# An antibody Fv against a DUF5348 protein

A phenylalanine in a loop, ringed by antibody side chains, is the landmark of this site on the DUF5348 domain-containing protein from Clostridium porci. All structures and binding outcomes here are computer predictions, not measurements.

Target: MEVQKALTELTFFKKEIEEEILKLQELTYTKDERFLYSNITFIKSDLEYIAESIDYLNKPIVQTGYLHTEDGHIYIDDFLLQAGDCIEVFIDNEWVSVDIFYVRGQLQAEFLTSHLEEGTIPSRIRMTTEEFSLRQ

Starting Fv: VH: EVQLQESGPGLVKPSETLSLTCTVSGDVSRDDRWNWIRQPPGRALEWMGYINYQGLTQYSLSLRSRITISRDTSKNQYSLRLSSVTAADTAMYYCALSNEDYRVLAYWGQGTTVTVSS VL: DIVLTQSPSSLSASVGDRVTITCRASESLYYRSRNYLHWFQQKPGKAPKLLIYLASGLQSGVPSRFSGSGSGTDFTLTISSLQPEDFATYYCQQSYNPPWTFGQGTKLEIK

The two are predicted to dock like this:
Amino acid sequence: MEVQKALTELTFFKKEIEEEILKLQELTYTKDERFLYSNITFIKSDLEYIAESIDYLNKPIVQTGYLHTEDGHIYIDDFLLQAGDCIEVFIDNEWVSVDIFYVRGQLQAEFLTSHLEEGTIPSRIRMTTEEFSLRQ
Amino acid sequence: EVQLQESGPGLVKPSETLSLTCTVSGDVSRDDRWNWIRQPPGRALEWMGYINYQGLTQYSLSLRSRITISRDTSKNQYSLRLSSVTAADTAMYYCALSNEDYRVLAYWGQGTTVTVSS
Amino acid sequence: DIVLTQSPSSLSASVGDRVTITCRASESLYYRSRNYLHWFQQKPGKAPKLLIYLASGLQSGVPSRFSGSGSGTDFTLTISSLQPEDFATYYCQQSYNPPWTFGQGTKLEIK
Repeated sequence: MEVQKALTELTFFKKEIEEEILKLQELTYTKDERFLYSNITFIKSDLEYIAESIDYLNKPIVQTGYLHTEDGHIYIDDFLLQAGDCIEVFIDNEWVSVDIFYVRGQLQAEFLTSHLEEGTIPSRIRMTTEEFSLRQ
Repeated sequence: EVQLQESGPGLVKPSETLSLTCTVSGDVSRDDRWNWIRQPPGRALEWMGYINYQGLTQYSLSLRSRITISRDTSKNQYSLRLSSVTAADTAMYYCALSNEDYRVLAYWGQGTTVTVSS
Repeated sequence: DIVLTQSPSSLSASVGDRVTITCRASESLYYRSRNYLHWFQQKPGKAPKLLIYLASGLQSGVPSRFSGSGSGTDFTLTISSLQPEDFATYYCQQSYNPPWTFGQGTKLEIK
């Protein structure tokens, strides 16, 4: 199966996942069913994560460029990054996911502390059109 | 199943470099992170850093100036170097695997004690 | 750095007791439908052993008397009926952001 077709099929299946998540919001249980309730609640959390992962892969790439730092800020070209962003960087002929987060009040990119100053790492970020408009 | 084994000198002189190797047996995933964790006697565990499949590292900021984690891709081994050691670096040292997905330290080596003393 | 504060720091209990240990994080550990908080058991001279992952998931091979709960900043490990082999030190650990950090530990002793 081609990977683009697989993503399309997973995207269609996501609607069923979301329907099941809704059904799992109003569970009732007796004290003797606490183990079962806890495990179903954990499964619901995993289903939410799966749905979000499918959504991520469907987001368009809205910015491509080179990752760099300036005055404690991190950018892809002219696009300012913030904590909580997940970006992709191109290293050794592969795209690798990199999280953006705060450490001791300073913005960091996972793995890349020594490379940010060079500005040589091809990078990209995925966002919905709506998310991107809010960052303009 | 995955097993990890630390090896290296148990005694290191102050100001020298502590050097340890972790040998990994079993199948590892591209999504695994290869960690070093230490525990000074009677104290809490301290995460030191990790390295991924491509050789990219993330270090504890307190150790960043002295630590190097590296991987030998041909031998399923990874190593820790900690330079300019003092008595404060005396600890049990563990290697451990975590994955990118859950970010959980699921597999640990047995640990090796390193003493920094003249 | 994210600070994890466990309570109590030590506790004495008898076989058969219900035990609860709490872990409070200095900031939320919640990200994309997951809480990146894990629980470990450590016996003297041994490596830590994973008990609970992502706040509430039970690791394979861990007895069902262990359970985890909580979200955001407040988390709890529960042992429903204490067994002789459960006397150990327990740590919470976060992997929300590097540096990954551990709580100070809770030593559980036989009474």

Numbering is sequential along each chain. Residues marked heavy or light belong to the antibody, and all others to the target. Each variant is built on, and compared with, the running best.

## Variant 1

What does heavy N99D/light N97I/light P98G do to the starting design?

Predicted binding is much weaker. Light Asn97 and Pro98, in CDR-L3, originally rest against Phe101, while heavy Asn99, in CDR-H3, has no lasting target contact. The variant yields no reliable pose. Trading rigid proline for glycine may loosen the loop, but the mutations cannot be judged separately.

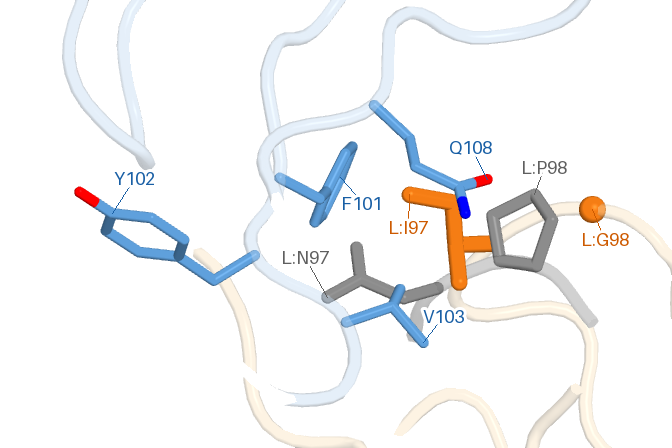
Light N97I/P98G near Phe101, Tyr102 and Val103, with old side chains gray, new ones orange and target residues blue. Dashes in these pictures mark polar contacts in a single prediction; the description keeps to bonds found in a majority of the models.

## Variant 2

How does heavy R33Y/light Y53W fare?

It greatly weakens predicted binding, and no dependable complex forms. Heavy Arg33, in CDR-H1, starts with a salt bridge to Glu110 and contact with Phe111; light Tyr53, in the framework, lies against Phe42. Tyrosine cannot supply that salt bridge and tryptophan needs more room, so either could be responsible.

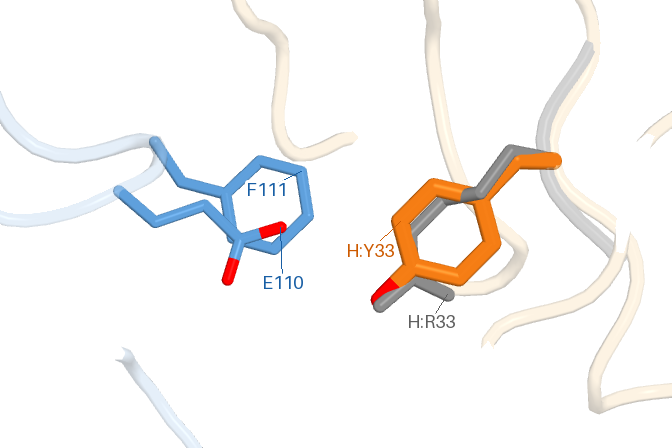
Heavy R33Y laid onto the earlier pose, beside Glu110 and Phe111.

## Variant 3

What follows from light Y31G in CDR-L1?

Predicted binding is far weaker, with no convincing pose. The tyrosine only grazes Gly84, Cys86 and Asp99, so its contacts hardly explain the loss. Glycine may make the loop too flexible.

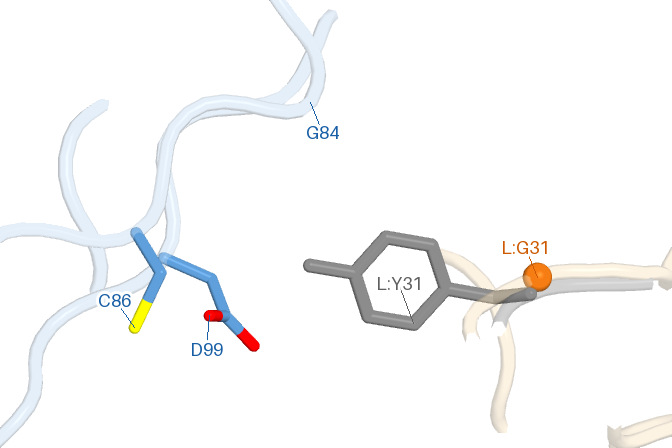
Light Y31G laid onto the earlier pose, near Gly84, Cys86 and Asp99.

## Variant 4

What happens with light P99D in CDR-L3?

Predicted binding is stronger, and this becomes the running best. Proline and aspartate both merely brush Val103, but heavy Tyr53 gains a hydrogen bond to Glu94. The new negative charge may also suit nearby Arg104, although no salt bridge appears in this model.

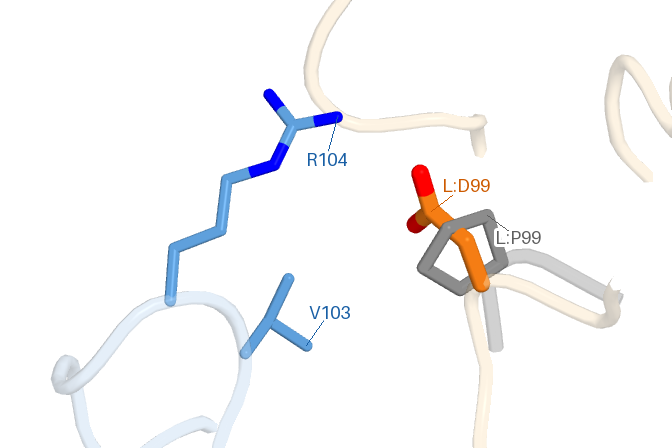
Light P99D beside Val103 and Arg104.

## Variant 5

How does heavy L56V in CDR-H2 compare?

The prediction is for much weaker binding. Leucine nestles against Ile91 and Phe111, whereas the valine variant has no trustworthy pose. Valine is hydrophobic too, but it is shorter and branches nearer the backbone, so it probably cannot fill the same space.

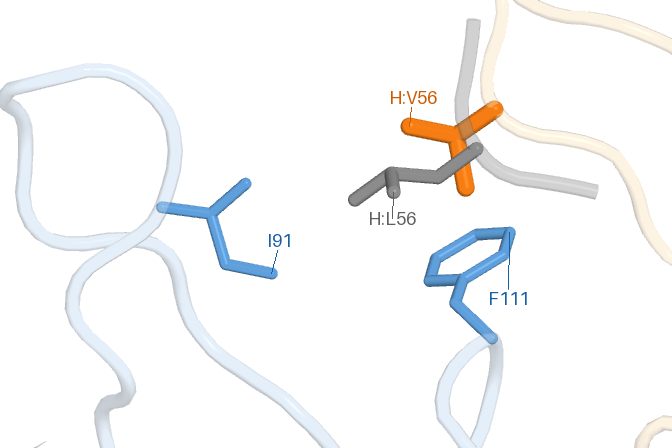
Heavy L56V beside Ile91 and Phe111.

## Variant 6

What is the effect of light Y31R/S56G?

Predicted binding strengthens, and both mutations join the running best. Where tyrosine made glancing contact, light Arg31 hydrogen-bonds to the Gly84 backbone and forms a salt bridge with Asp99. Light position 56, in CDR-L2, skims Phe42 before and after, while heavy Arg33 loses contact with Phe111. Arginine's reach and charge plausibly explain the gain, though that mutation is not tested alone.

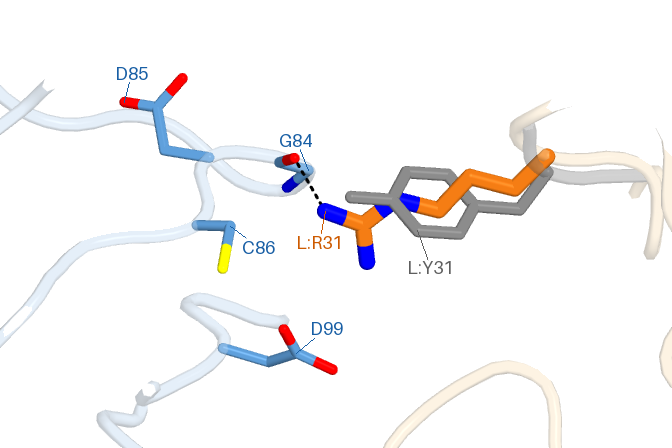
Light Y31R among Gly84, Asp85, Cys86 and Asp99.

## Variant 7

What does heavy D101T do in CDR-H3?

Predicted binding is about the same, so the running best keeps aspartate. Both residues only just reach Tyr49, suggesting that the charge contributes little at this stage.

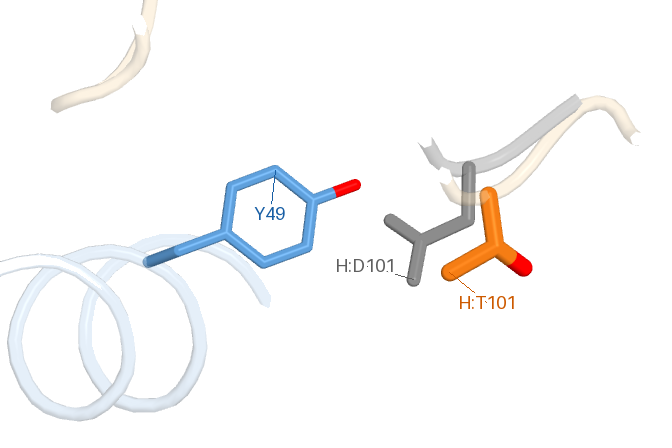
Heavy D101T near Tyr49.

## Variant 8

How does heavy E100Q/heavy Y102R/light S33W turn out?

Binding is predicted to be stronger, and all three mutations carry forward. In CDR-L1, light Ser33 touched Glu48 and hydrogen-bonded to Glu52 and, through its backbone, Ser45. Tryptophan gives up the Ser45 bond but lies against both glutamates and still bonds to Glu52. Light Arg32 gains a salt bridge to Glu52, and heavy Asp101 a hydrogen bond to Tyr49, while light Pro98 and Asp99 lose contact with Glu110 and Val103, respectively.

Heavy positions 100 and 102, in CDR-H3, remain at the fringes of Ser97 and Asp46. Their more positive charge may suit this acidic surface, and the broad tryptophan ring may cover the helix better, but the contributions are not separated.

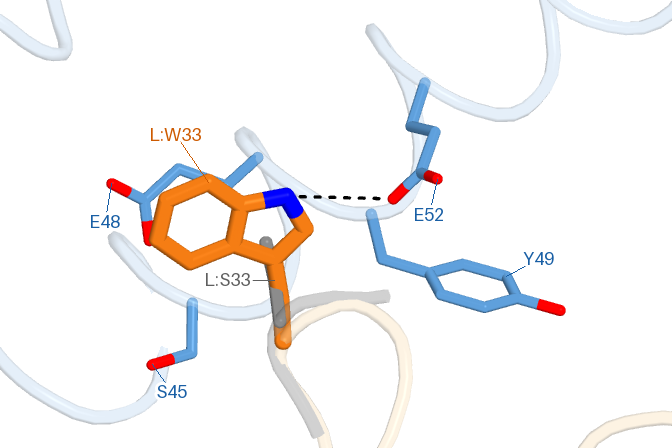
Light S33W beside Ser45, Glu48, Tyr49 and Glu52.

## Variant 9

What comes of heavy R33Y/light W33S/light N97F?

Predicted binding is weaker. Heavy Tyr33 touches Phe111, as arginine does again in the running best, and light Phe97 extends beyond Phe101 to Asp99 and Glu110. Light Ser33 keeps the Glu52 hydrogen bond, but neither it nor light Arg32 now presses against that residue. Heavy Tyr53 also leaves Glu94. These losses may outweigh the added aromatic contact.

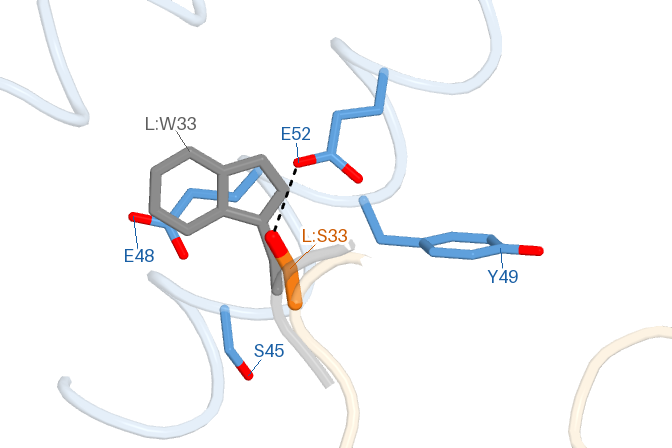
Light W33S near Ser45, Glu48, Tyr49 and Glu52.

## Variant 10

Where does heavy T57D/light R34K/light L58Y leave the design?

It ends up with weaker predicted binding. In CDR-L1, light Lys34 retains arginine's contact with Tyr49 and adds a salt bridge to Asp46, while the light Trp33 backbone bonds to Ser45. Light Tyr58, in CDR-L2, meets Phe35 more fully than leucine did. Heavy position 57, in CDR-H2, stays marginal to Phe111. These contacts do not explain the decline.

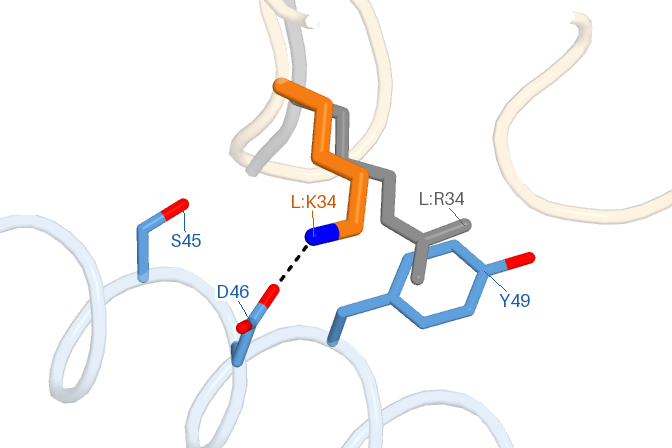
Light R34K beside Ser45, Asp46 and Tyr49.

## Variant 11

What about heavy L56D/light L54A/light G56T?

Predicted binding is much weaker, and no credible pose emerges. Aspartate puts a charge where leucine met hydrophobic Ile91 and Phe111. In CDR-L2, alanine shortens a side chain that leaned on Phe42, and threonine replaces a glycine at that ring's edge. The result fits the sensitivity of heavy Leu56 in variant 5, though the light mutations may contribute.

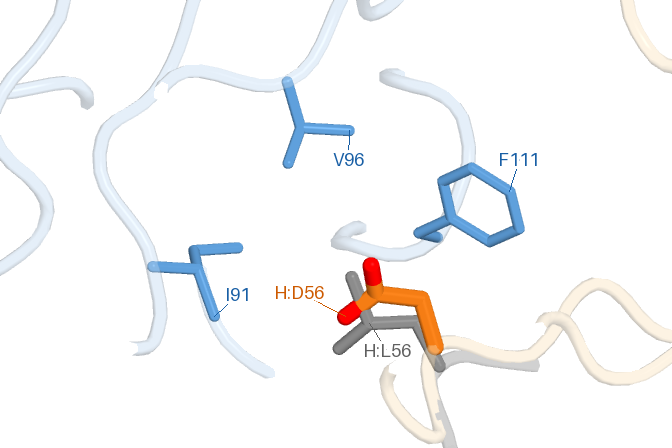
Heavy L56D laid onto the earlier pose, near Ile91, Val96 and Phe111.

## Variant 12

How does heavy D101L/light W33S perform?

This pair weakens predicted binding. Heavy Leu101 rests against Tyr49 but cannot keep aspartate's hydrogen bond. Light Ser33 regains its backbone bond to Ser45, and light Arg34 pairs with Asp46, yet light Arg32 loses its hold on Glu52. Together with variant 9, this suggests that tryptophan helps position the neighboring arginine.

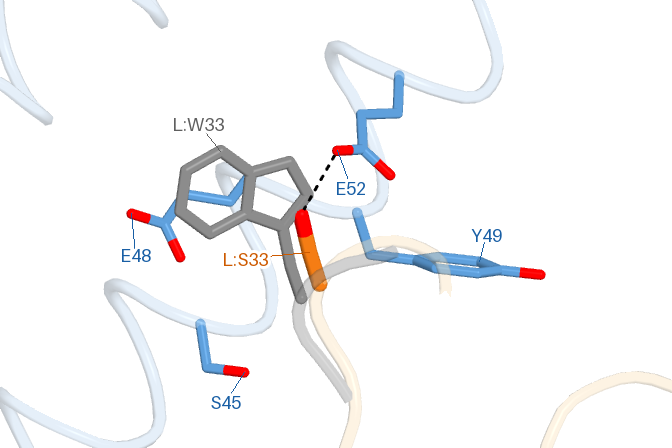
Light W33S alongside Ser45, Glu48, Tyr49 and Glu52.

## Variant 13

What results from heavy D101Y/light R34K?

Far weaker binding is predicted. Heavy Tyr101 loses aspartate's hydrogen bond and scarcely meets Tyr49. Light Lys34 keeps contact with Tyr49 and gains bonds to Ser45 and Asp46, and the light Trp33 backbone also bonds to Ser45. Tyrosine may fit CDR-H3 poorly, but lysine appears in variant 10 too, so neither can be singled out.

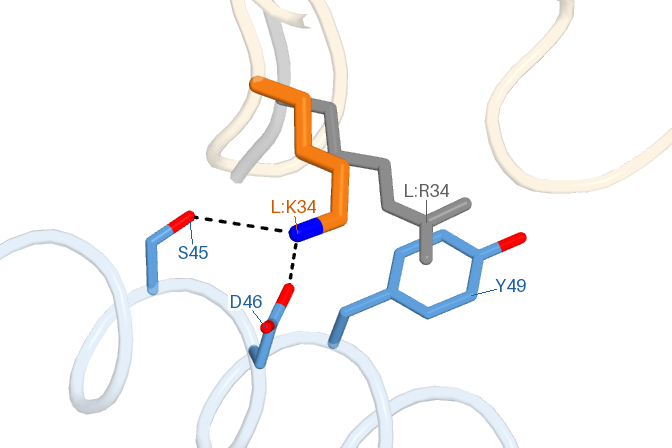
Light R34K near Ser45, Asp46 and Tyr49.

## Variant 14

What does light Y53F/L54Y change?

Predicted binding becomes weaker. Both positions, at the border of the framework and CDR-L2, stay against Phe42. Elsewhere, light Arg34 gains a salt bridge to Asp46 and heavy Asp101 loses its bond to Tyr49. Removing a hydroxyl and enlarging the neighbor may shift the fit along the helix.

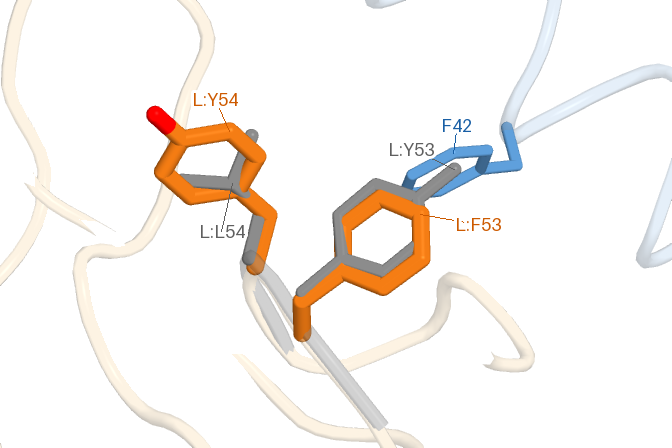
Light Y53F/L54Y beside Phe42.

## Variant 15

How does heavy Q58L/light R31S affect the complex?

The variant has weaker predicted binding. In CDR-H2, leucine cannot reproduce glutamine's hydrogen bond to the Phe111 backbone. Light Ser31 is too short to keep arginine's links to Gly84 and Asp99. New hydrogen bonds, from heavy Gln54 to Glu94 and light Asn97 to the Tyr102 backbone, apparently do not compensate.

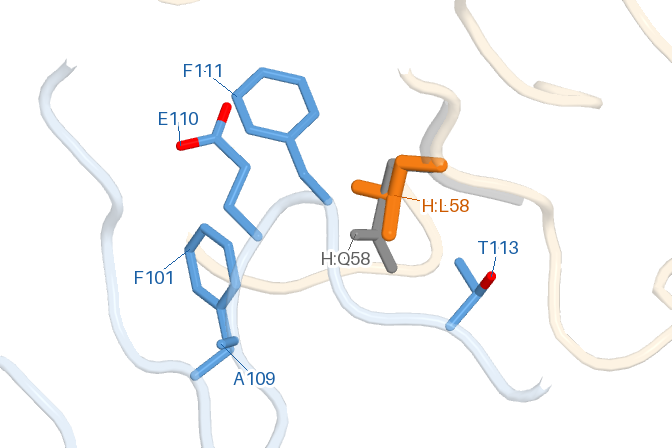
Heavy Q58L near Phe101, Glu110, Phe111 and Thr113.

## Variant 16

What happens with light N97G?

Predicted binding is weaker. Asparagine sits against Phe101, which glycine hardly reaches. Heavy Tyr53 parts from Glu94 and heavy Leu61 from Val103, although heavy Thr57 gains hydrogen bonds to Ser114 and heavy Arg103 a salt bridge to Glu110. The asparagine side chain seems to help seat the wider interface.

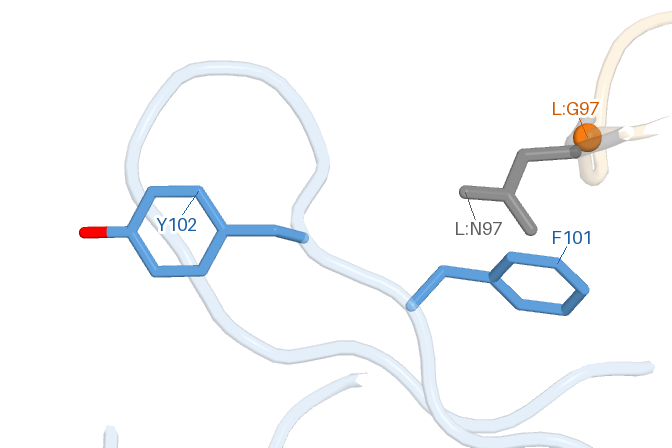
Light N97G beside Phe101 and Tyr102.

## The overall best

Variant 8 is the best design, with much stronger predicted binding than the start and a confidently modelled interface. It carries heavy E100Q/Y102R and light Y31R/S33W/S56G/P99D. In this model light Asp99 does form a salt bridge with Arg104, while light Arg18 lies near the target's Arg34, a possible repulsion.

Final Fv: VH: EVQLQESGPGLVKPSETLSLTCTVSGDVSRDDRWNWIRQPPGRALEWMGYINYQGLTQYSLSLRSRITISRDTSKNQYSLRLSSVTAADTAMYYCALSNQDRRVLAYWGQGTTVTVSS VL: DIVLTQSPSSLSASVGDRVTITCRASESLYRRWRNYLHWFQQKPGKAPKLLIYLAGGLQSGVPSRFSGSGSGTDFTLTISSLQPEDFATYYCQQSYNPDWTFGQGTKLEIK

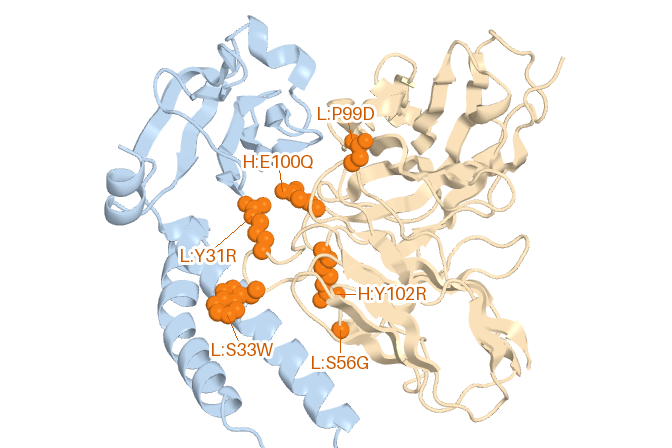
The final complex, with the target pale blue, the antibody pale orange and side chains that differ from the start as orange spheres.

## What this target wants

The predictions favor leucine at heavy 56 against Ile91 and Phe111, with heavy Tyr50, Gln54 and Gln58 hydrogen-bonding around that patch. They favor arginines facing acidic residues: heavy 30 at Glu94, heavy 103 and light 31 at Asp99, and light 32 at Glu52. Basic Arg104 is met by aspartates at light 1 and 99.

Along the helix, the favored arrangement has light Trp33 over Glu48 and Glu52, heavy Asp101 bonded to Tyr49, and light Tyr53 and Leu54 against Phe42. Light Asn97 and Pro98 cover Phe101.

The clearest changes to avoid are shortening heavy Leu56 and placing glycine at light 31 or 97. An extra contact is not enough in itself: several variants gain a salt bridge to Asp46 and still have weaker predicted binding.